The target is the soluble ligand binding domain-containing protein from Coraliomargarita sinensis.

Target sequence: MVTVLGHGVVEGKEGHYYFKTGYTLRQLLTDGTVELIKYPARVIRIQRESDKKKIISVDRKKLIEDPNIDGFTLKEGDIIYITEPFL

Starting antibody Fv, numbered sequentially along each chain: VH: EVQLVESGGGVVQPGGSLRLSCVASGFTDDDGGANWVRQAPGKGLEWVAFVRFDTSRKYYAESVRGRFTISRDDSKNTVFLQMDSLRPEDTAIYYCAKSERDDDDDDELVLSQHWGQGTLVTVSS VL: QSALTQPASVSGSPGQSITISCTGTTSDIEYFFEVSWYQQHPGKAPKAIIFDNDDRPSGISNRFSGSKFGNTASLTISGLQAEDEADYYCAAEDIRDELLFGGGTKVTVL

Predicted complex (target, then binder):
Amino acid sequence: MVTVLGHGVVEGKEGHYYFKTGYTLRQLLTDGTVELIKYPARVIRIQRESDKKKIISVDRKKLIEDPNIDGFTLKEGDIIYITEPFL
Amino acid sequence: EVQLVESGGGVVQPGGSLRLSCVASGFTDDDGGANWVRQAPGKGLEWVAFVRFDTSRKYYAESVRGRFTISRDDSKNTVFLQMDSLRPEDTAIYYCAKSERDDDDDDELVLSQHWGQGTLVTVSS
Amino acid sequence: QSALTQPASVSGSPGQSITISCTGTTSDIEYFFEVSWYQQHPGKAPKAIIFDNDDRPSGISNRFSGSKFGNTASLTISGLQAEDEADYYCAAEDIRDELLFGGGTKVTVL
Repeated sequence: MVTVLGHGVVEGKEGHYYFKTGYTLRQLLTDGTVELIKYPARVIRIQRESDKKKIISVDRKKLIEDPNIDGFTLKEGDIIYITEPFL
Repeated sequence: EVQLVESGGGVVQPGGSLRLSCVASGFTDDDGGANWVRQAPGKGLEWVAFVRFDTSRKYYAESVRGRFTISRDDSKNTVFLQMDSLRPEDTAIYYCAKSERDDDDDDELVLSQHWGQGTLVTVSS
Repeated sequence: QSALTQPASVSGSPGQSITISCTGTTSDIEYFFEVSWYQQHPGKAPKAIIFDNDDRPSGISNRFSGSKFGNTASLTISGLQAEDEADYYCAAEDIRDELLFGGGTKVTVL
């Protein structure tokens, strides 16, 4: 189970998402599971339960557009923060 | 082409109110937003407020929260900044700025950003 | 207080390259989203020259380039020209949903 939060997510679509072992952030963003606003922030931030002080940054554009980039395997308890740009 | 014209600046006493307007062609899109950014005389840039057009979400700098209100009219061609309880430290040139993002023929997202020339607000003590 | 620190001034001669730094604190790397850069000539409105760390808006010369490594962003101006003499500001959103500008850097062309 992972949690998806932030104003880059369509209203009412923030929350908890269940997945099988080996599921990736690329899959979560591209298979219709999570609904995002039209232009969310380029960088996605992930907080892991194993080290809550460290924020993992993932470039959403590169993740989706380059199949040679690792899909970023999700772990139990991940909090995925997707925001909206101001400028 | 987007053009932005701010108006509504002037001289006001502390505790007074002003309403700034930013009139633009091209604000009718739901995929952008507008910012107010101010600059005190001889100082740097300070962000004031943002409204995102598609979600209508509004954001404010801590220094103005509760005193200023950003809004957009129903025609989507004017953005406002209602400024209440004005203080001398609010004295600045106020710019409106709008960003647009566009997918080009190669699906590459390209930013264009537009700024007005600013309107002067003076809060005399 | 500004969470983004820029040098007050940077100078260079025509044709040289200069770099302007924009640094958050180490604890603020998690606050700092994508960095944008703005150029402002005296008496004029600012103009965006870099967004999303390293992308140029339409119509901006490729002499301007941006990068970000950890909590530091950099703007590089190559082939310095007299018209590059201006104030330069970095900006970034933080995790508290605020946009922050750096204090600005005056670029002087000698």

All structures and binding effects described here are computed, and however plausible, none has been measured.

The first variant carries heavy-chain N35S/F50S. In the starting parent, N35 rests against target L87 and F50 against target F86. Predicted binding is essentially unchanged, and the parent is kept. Both serines only graze L87, and light-chain Y38 and L99 lose contact with it. The thinner packing does not explain the neutral result.

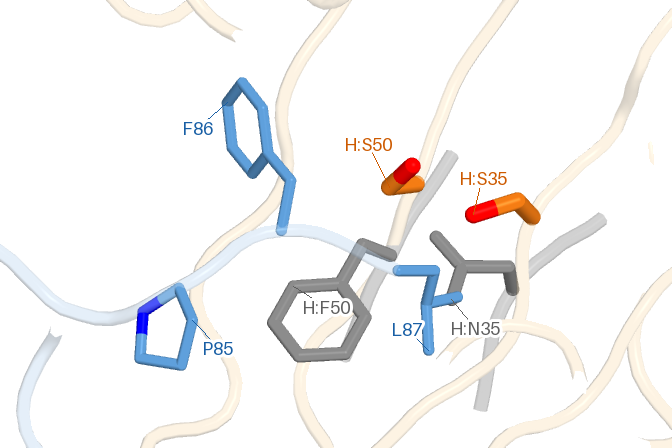
Heavy-chain N35S/F50S beside target P85, F86 and L87, with old side chains in gray, new ones in orange and target residues in blue. The close-ups each come from a single predicted structure, whose polar contacts are dashed; the text goes by what most predictions agree on, which may be fewer bonds.

Light-chain E34R/D52S alters two acids that touch target R42. E34 also hydrogen-bonds to the backbone of target R42 and V43 and forms a salt bridge with target R45. The result is a predicted loss, with no reliable pose. Removing two negative charges and adding a positive one probably suits this arginine-bearing patch poorly.

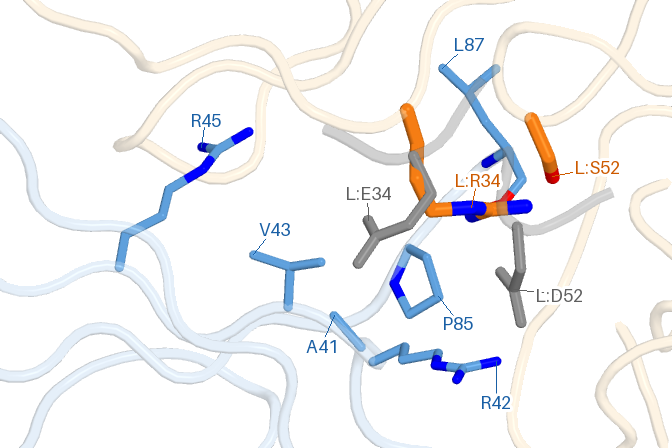
Light-chain E34R/D52S near target R42, V43 and R45.

In light-chain F32E/D97L, the backbone of F32 originally hydrogen-bonds to target R45, while D97 brushes target H7 and F86. This pair gives a predicted loss and cannot be placed confidently. Glutamate could make the same backbone bond, so the cause may be the missing ring's support for its loop, or the missing acid at 97.

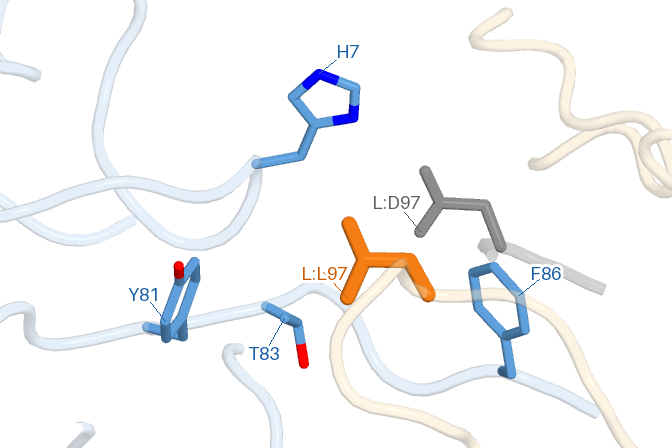
Light-chain D97L near target H7, T83 and F86.

Light-chain E93Q/I95L changes two CDR-L3 residues. E93 lies against target P85 and F86 and hydrogen-bonds to the F86 backbone, and I95 touches target Y81. The variant is predicted to be level with the parent and is set aside. Q93 keeps only the packing on F86, and L95 has no stable contact. New contacts, including heavy-chain L111 with target P85 and S112 with target L87, may compensate.

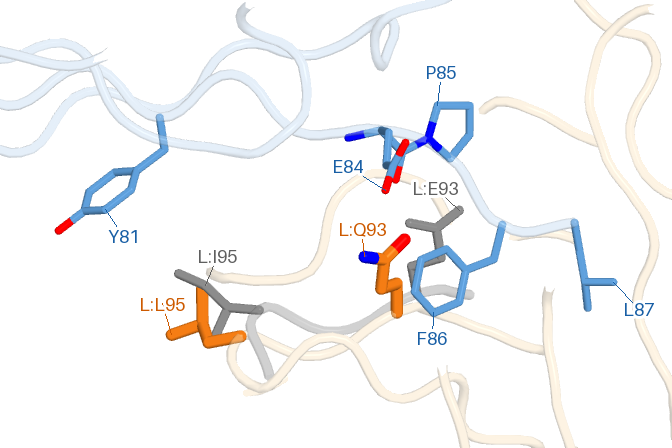
Light-chain E93Q/I95L with target Y81, P85 and F86.

The next variant combines heavy-chain S99L/D102E with light-chain E34D. S99 grazes target L87, D102 has no consistent partner, and E34 engages target R42, V43 and R45. A predicted gain makes this the new parent. Heavy-chain L99 packs against L87, and E102 lightly touches target Y39. Light-chain D34 keeps both backbone hydrogen bonds but gives up the R45 salt bridge. Added nonpolar packing and a shorter acid may each help, although their effects cannot be separated.

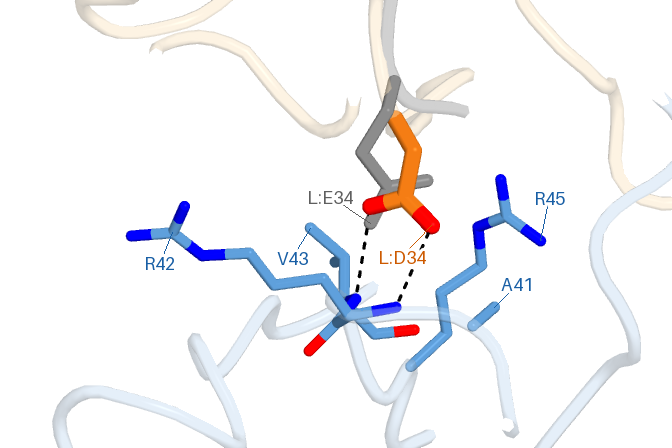
Light-chain E34D beside target R42, V43 and R45.

Heavy-chain F50E/Y59F edits two aromatics that contact target F86. Y59 also packs against and hydrogen-bonds to target H7 and E84. The outcome is a predicted loss, without a dependable pose. Since serine at 50 was tolerated, the likelier causes are a new negative charge near F86 and E84, or removal of the tyrosine hydroxyl.

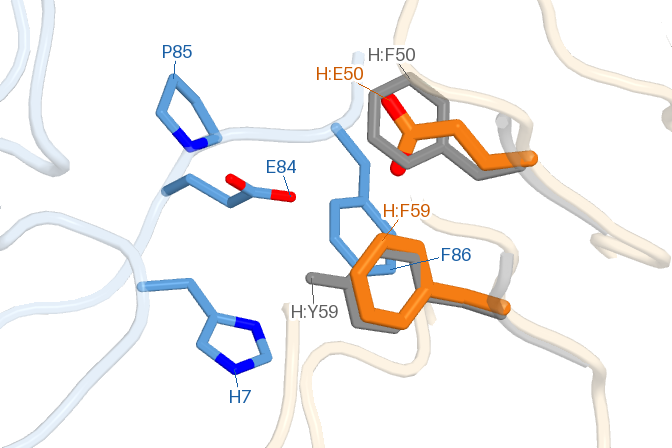
Heavy-chain F50E/Y59F near target H7, E84 and F86, with the variant laid onto the earlier design's pose.

Heavy-chain N35Y is paired with light-chain E30F/D52W. N35 touches target L87, E30 has no steady partner in this parent, and D52 contacts target R42 through packing and a backbone hydrogen bond. The predicted loss is large, and no trustworthy pose emerges. The bulky rings may crowd the interface, and this is another unfavorable variant that removes the acid beside R42.

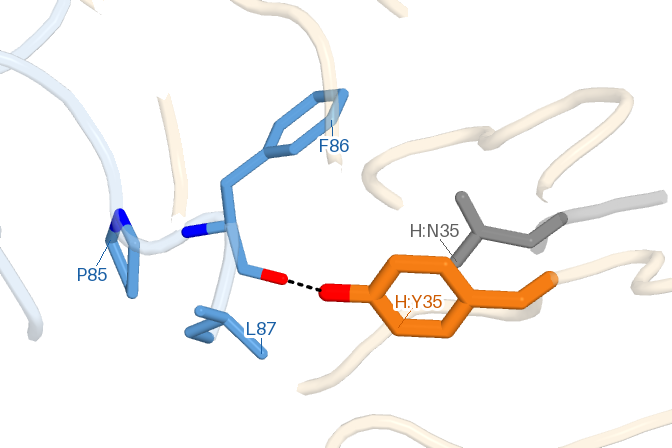
Heavy-chain N35Y next to target P85, F86 and L87.

Light-chain D34E/E93T/D97E restores the original residue at 34 and edits CDR-L3. D34 and E93 hydrogen-bond to the target backbone, at R42 and V43 and at F86 respectively, while D97 skims target T83 and F86. Together the edits yield a predicted loss. E34 regains the R45 salt bridge and E97 hydrogen-bonds to target H7, but T93 loses the bond to F86. Threonine may be too short, and the added contacts do not appear to make up for it.

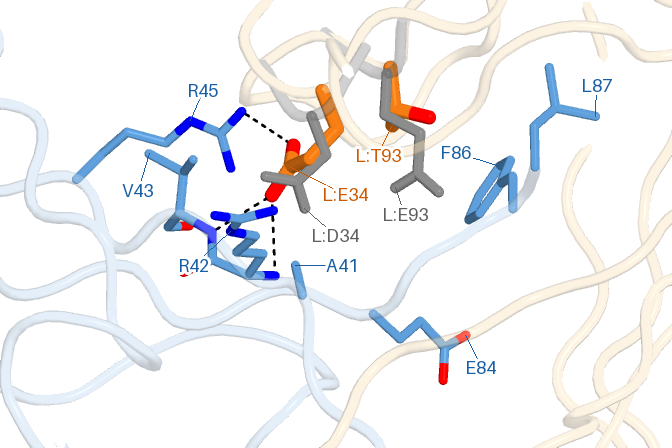
Light-chain D34E/E93T among target R42, V43, R45 and F86.

Heavy-chain G33H and light-chain L99Y are tested together. G33 makes no lasting contact, and light-chain L99 packs against target L87. The pair produces a predicted gain and is carried forward. H33 now meets L87, and Y99 meets target F86. Heavy-chain R101 also reaches L87 and D103 hydrogen-bonds to target Y39, although heavy-chain N35 leaves L87 and Y59 leaves target H7. The two rings plausibly enclose the target's hydrophobic end more fully.

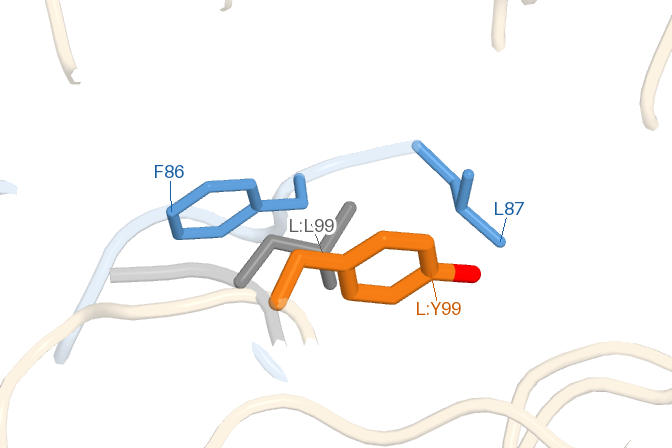
Light-chain L99Y beside target F86 and L87.

Heavy-chain F53H accompanies light-chain F33D. F53 has no regular target contact, whereas F33 covers target V43, R45 and I55. There is no appreciable predicted change, so the parent stands. H53 remains out of contact, and D33 keeps V43 while hydrogen-bonding to target S57. Around target E84, heavy-chain H33 gains a hydrogen bond as R57 and Y59 lose their polar contacts. These exchanges may roughly cancel.

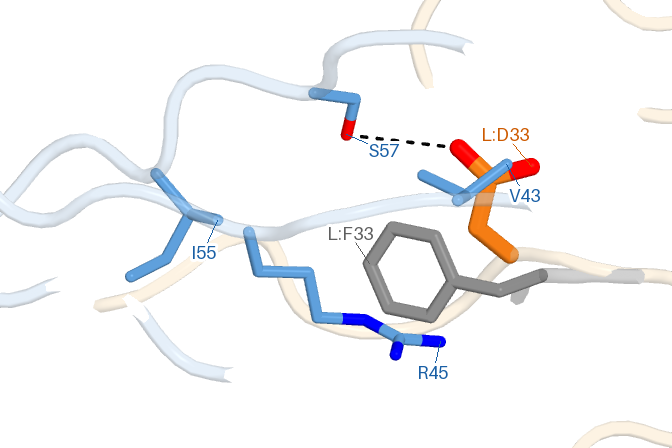
Light-chain F33D with target V43, R45, I55 and S57.

Light-chain F33D/D34E/Y99A repeats that edit in a different combination. F33 covers the same patch, D34 contacts target R42 and hydrogen-bonds to the V43 backbone, and Y99 touches target F86. A predicted loss follows. D33 retains only V43, E34 packs on target A41 without the backbone bond, and A99 still touches F86. Because F33D was tolerated before, the longer acid or the much smaller residue at 99 is the more likely cause.

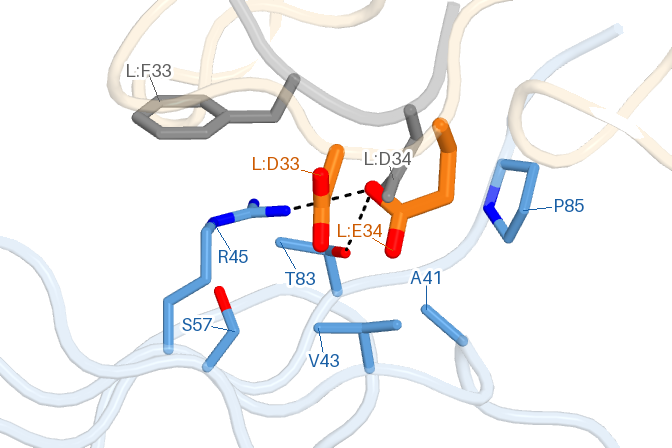
Light-chain F33D/D34E near target A41, V43 and R45, with the old binder laid onto the new pose.

Heavy-chain D31Y is joined to light-chain E93Q. In this parent D31 has no stable contact, and E93 only packs against target F86. This variant shows a predicted gain and becomes the parent. Heavy-chain Y31 stays out of contact, but Q93 hydrogen-bonds to the backbone of target E84 and F86, and through its own backbone to target R45. An amide can both donate and accept hydrogen bonds, which may suit exposed backbone. However, E93Q was part of a neutral pair earlier, so its benefit may depend on context or come partly from D31Y.

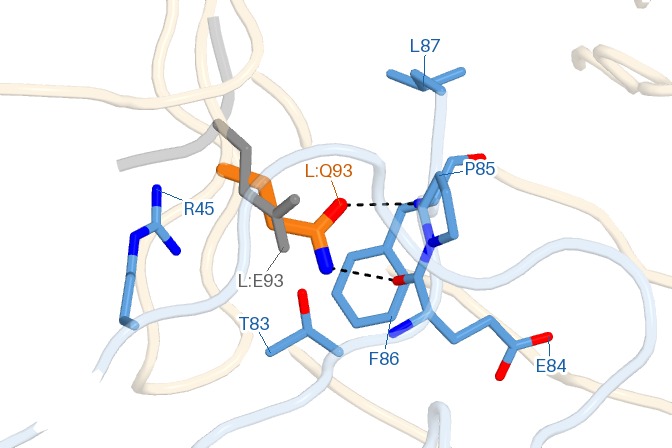
Light-chain E93Q among target R45, E84, P85 and F86.

Light-chain Y31N/E98Q replaces two residues that lack persistent target contacts. The model returns a predicted gain, and both edits are retained. N31 just reaches target R45 and I55, and Q98 has no partner. Nearby, light-chain F32 gains a backbone hydrogen bond to R45 and F33 touches target T83, although light-chain K68 brings a like charge close to R45. The effect is probably indirect, perhaps through better seating of CDR-L1.

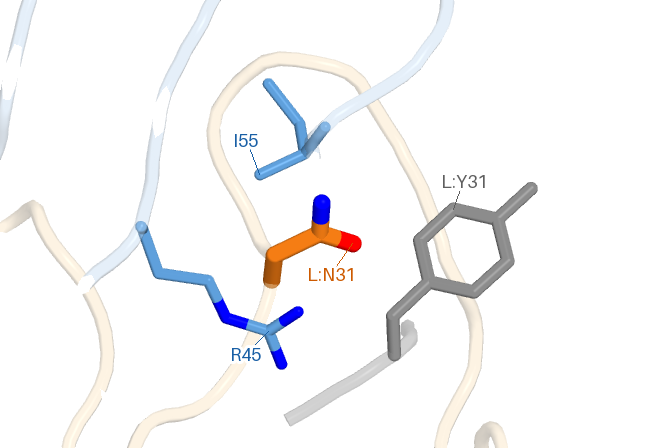
Light-chain Y31N near target R45 and I55, with the old binder laid onto the new pose.

Heavy-chain L109P is combined with light-chain D97N. L109 rests on target Y39, and D97 hydrogen-bonds to target H7 and packs against F86. These edits bring a large predicted loss. P109 and N97 keep their packing, but the H7 bond disappears, as does the bond from light-chain D34 to the target R42 backbone. Proline may distort CDR-H3, or position 97 may need aspartate. A new salt bridge between heavy-chain D103 and target K38 does not rescue the variant.

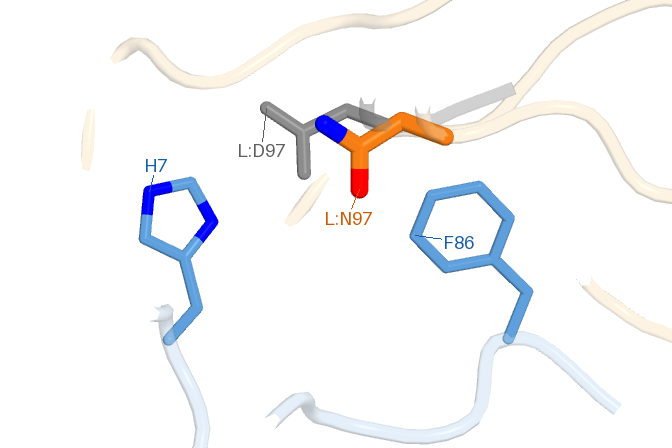
Light-chain D97N beside target H7 and F86.

Another variant pairs heavy-chain Q113V with light-chain I95L. Q113 has no steady contact, and I95 only brushes target Y81. The predicted loss is substantial. V113 grazes target L87, and L95 packs against target R45, I55 and Y81, while heavy-chain D103 loses its backbone bond to target Y39. The contacts explain little of this outcome. As I95L appeared in a neutral variant before, Q113V may be disturbing the base of CDR-H3.

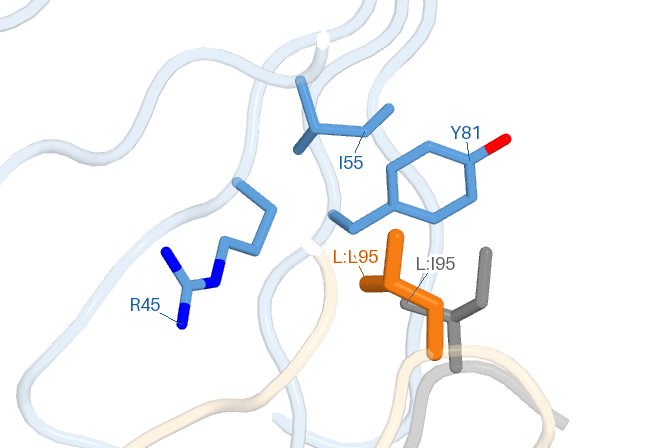
Light-chain I95L among target R45, I55 and Y81.

Heavy-chain R101L/L111R exchanges residue types within CDR-H3. R101 lies against target Y39 and P85, whereas L111 has no consistent target contact. A large predicted loss results, and the pose shifts. L101 keeps Y39 but not P85, R111 hydrogen-bonds to the target F86 backbone, and light-chain F33 and D97 lose packing on target T83 and F86. Moving the charge may reshape the loop and unseat the light chain.

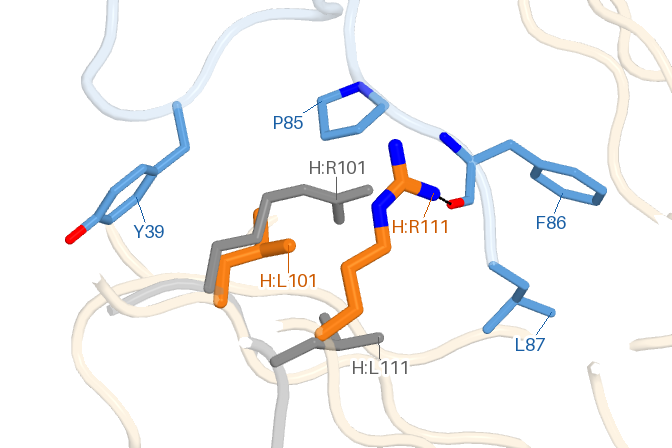
Heavy-chain R101L/L111R near target Y39, P85, F86 and L87.

In heavy-chain T55I/D103S, T55 originally skims target E11, and D103 hydrogen-bonds to target Y39 through both backbone and side chain. This too is a large predicted loss. I55 remains marginal, S103 no longer holds the target, and light-chain F33 loses target R45 and T83. Loss of the Y39 anchor is the most plausible cause, though it is not tested alone.

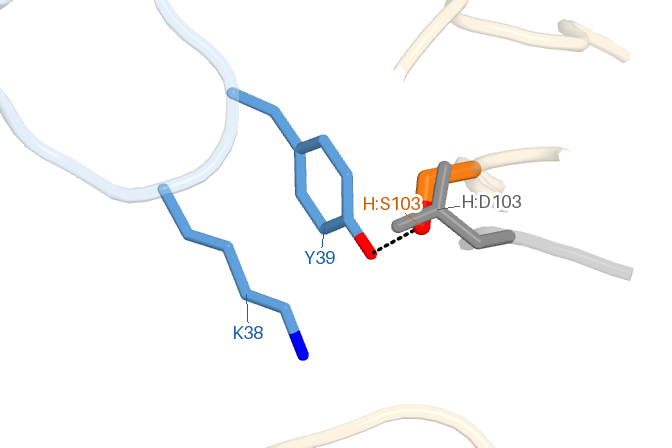
Heavy-chain D103S next to target K38 and Y39.

The best design is the parent established by light-chain Y31N/E98Q. It carries heavy-chain D31Y/G33H/S99L/D102E and light-chain Y31N/E34D/E93Q/E98Q/L99Y, and shows a large predicted gain over the start, with a confidently modelled interface.

Final sequence: VH: EVQLVESGGGVVQPGGSLRLSCVASGFTDDYGHANWVRQAPGKGLEWVAFVRFDTSRKYYAESVRGRFTISRDDSKNTVFLQMDSLRPEDTAIYYCAKLEREDDDDDELVLSQHWGQGTLVTVSS VL: QSALTQPASVSGSPGQSITISCTGTTSDIENFFDVSWYQQHPGKAPKAIIFDNDDRPSGISNRFSGSKFGNTASLTISGLQAEDEADYYCAAQDIRDQYLFGGGTKVTVL

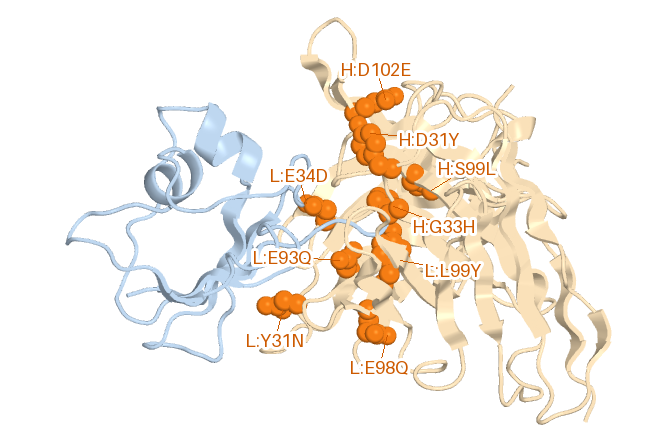
The final complex, with the target in pale blue, the binder in pale orange and side chains that differ from the start as orange spheres.

The predictions favor a binder that encloses target F86 and L87 with nonpolar and aromatic side chains, supplied by heavy-chain W47, F50, Y59 and L99 and light-chain Y99. Amides at heavy-chain 35 and light-chain 93 bond to the neighboring target backbone, heavy-chain R52 pairs with target E84, and heavy-chain Y59 and light-chain D97 hydrogen-bond to target H7. Target Y39 is best served by packing from heavy-chain R101 and L109 and hydrogen bonds from D103. Target R42 and V43 favor short acids, with light-chain D34 reaching their backbone and D54 pairing with the arginine.

Because every variant combines edits, the cautions are inferences. The predictions argue against positive charge or fewer acids facing target R42, an acid at heavy-chain 50, bulky rings at heavy-chain 35 or light-chain 52, and replacement of light-chain D97. They also favor preserving heavy-chain R101, D103, L109, L111 and Q113, since every variant that alters one of these CDR-H3 residues shows a large predicted loss, even when it adds contacts.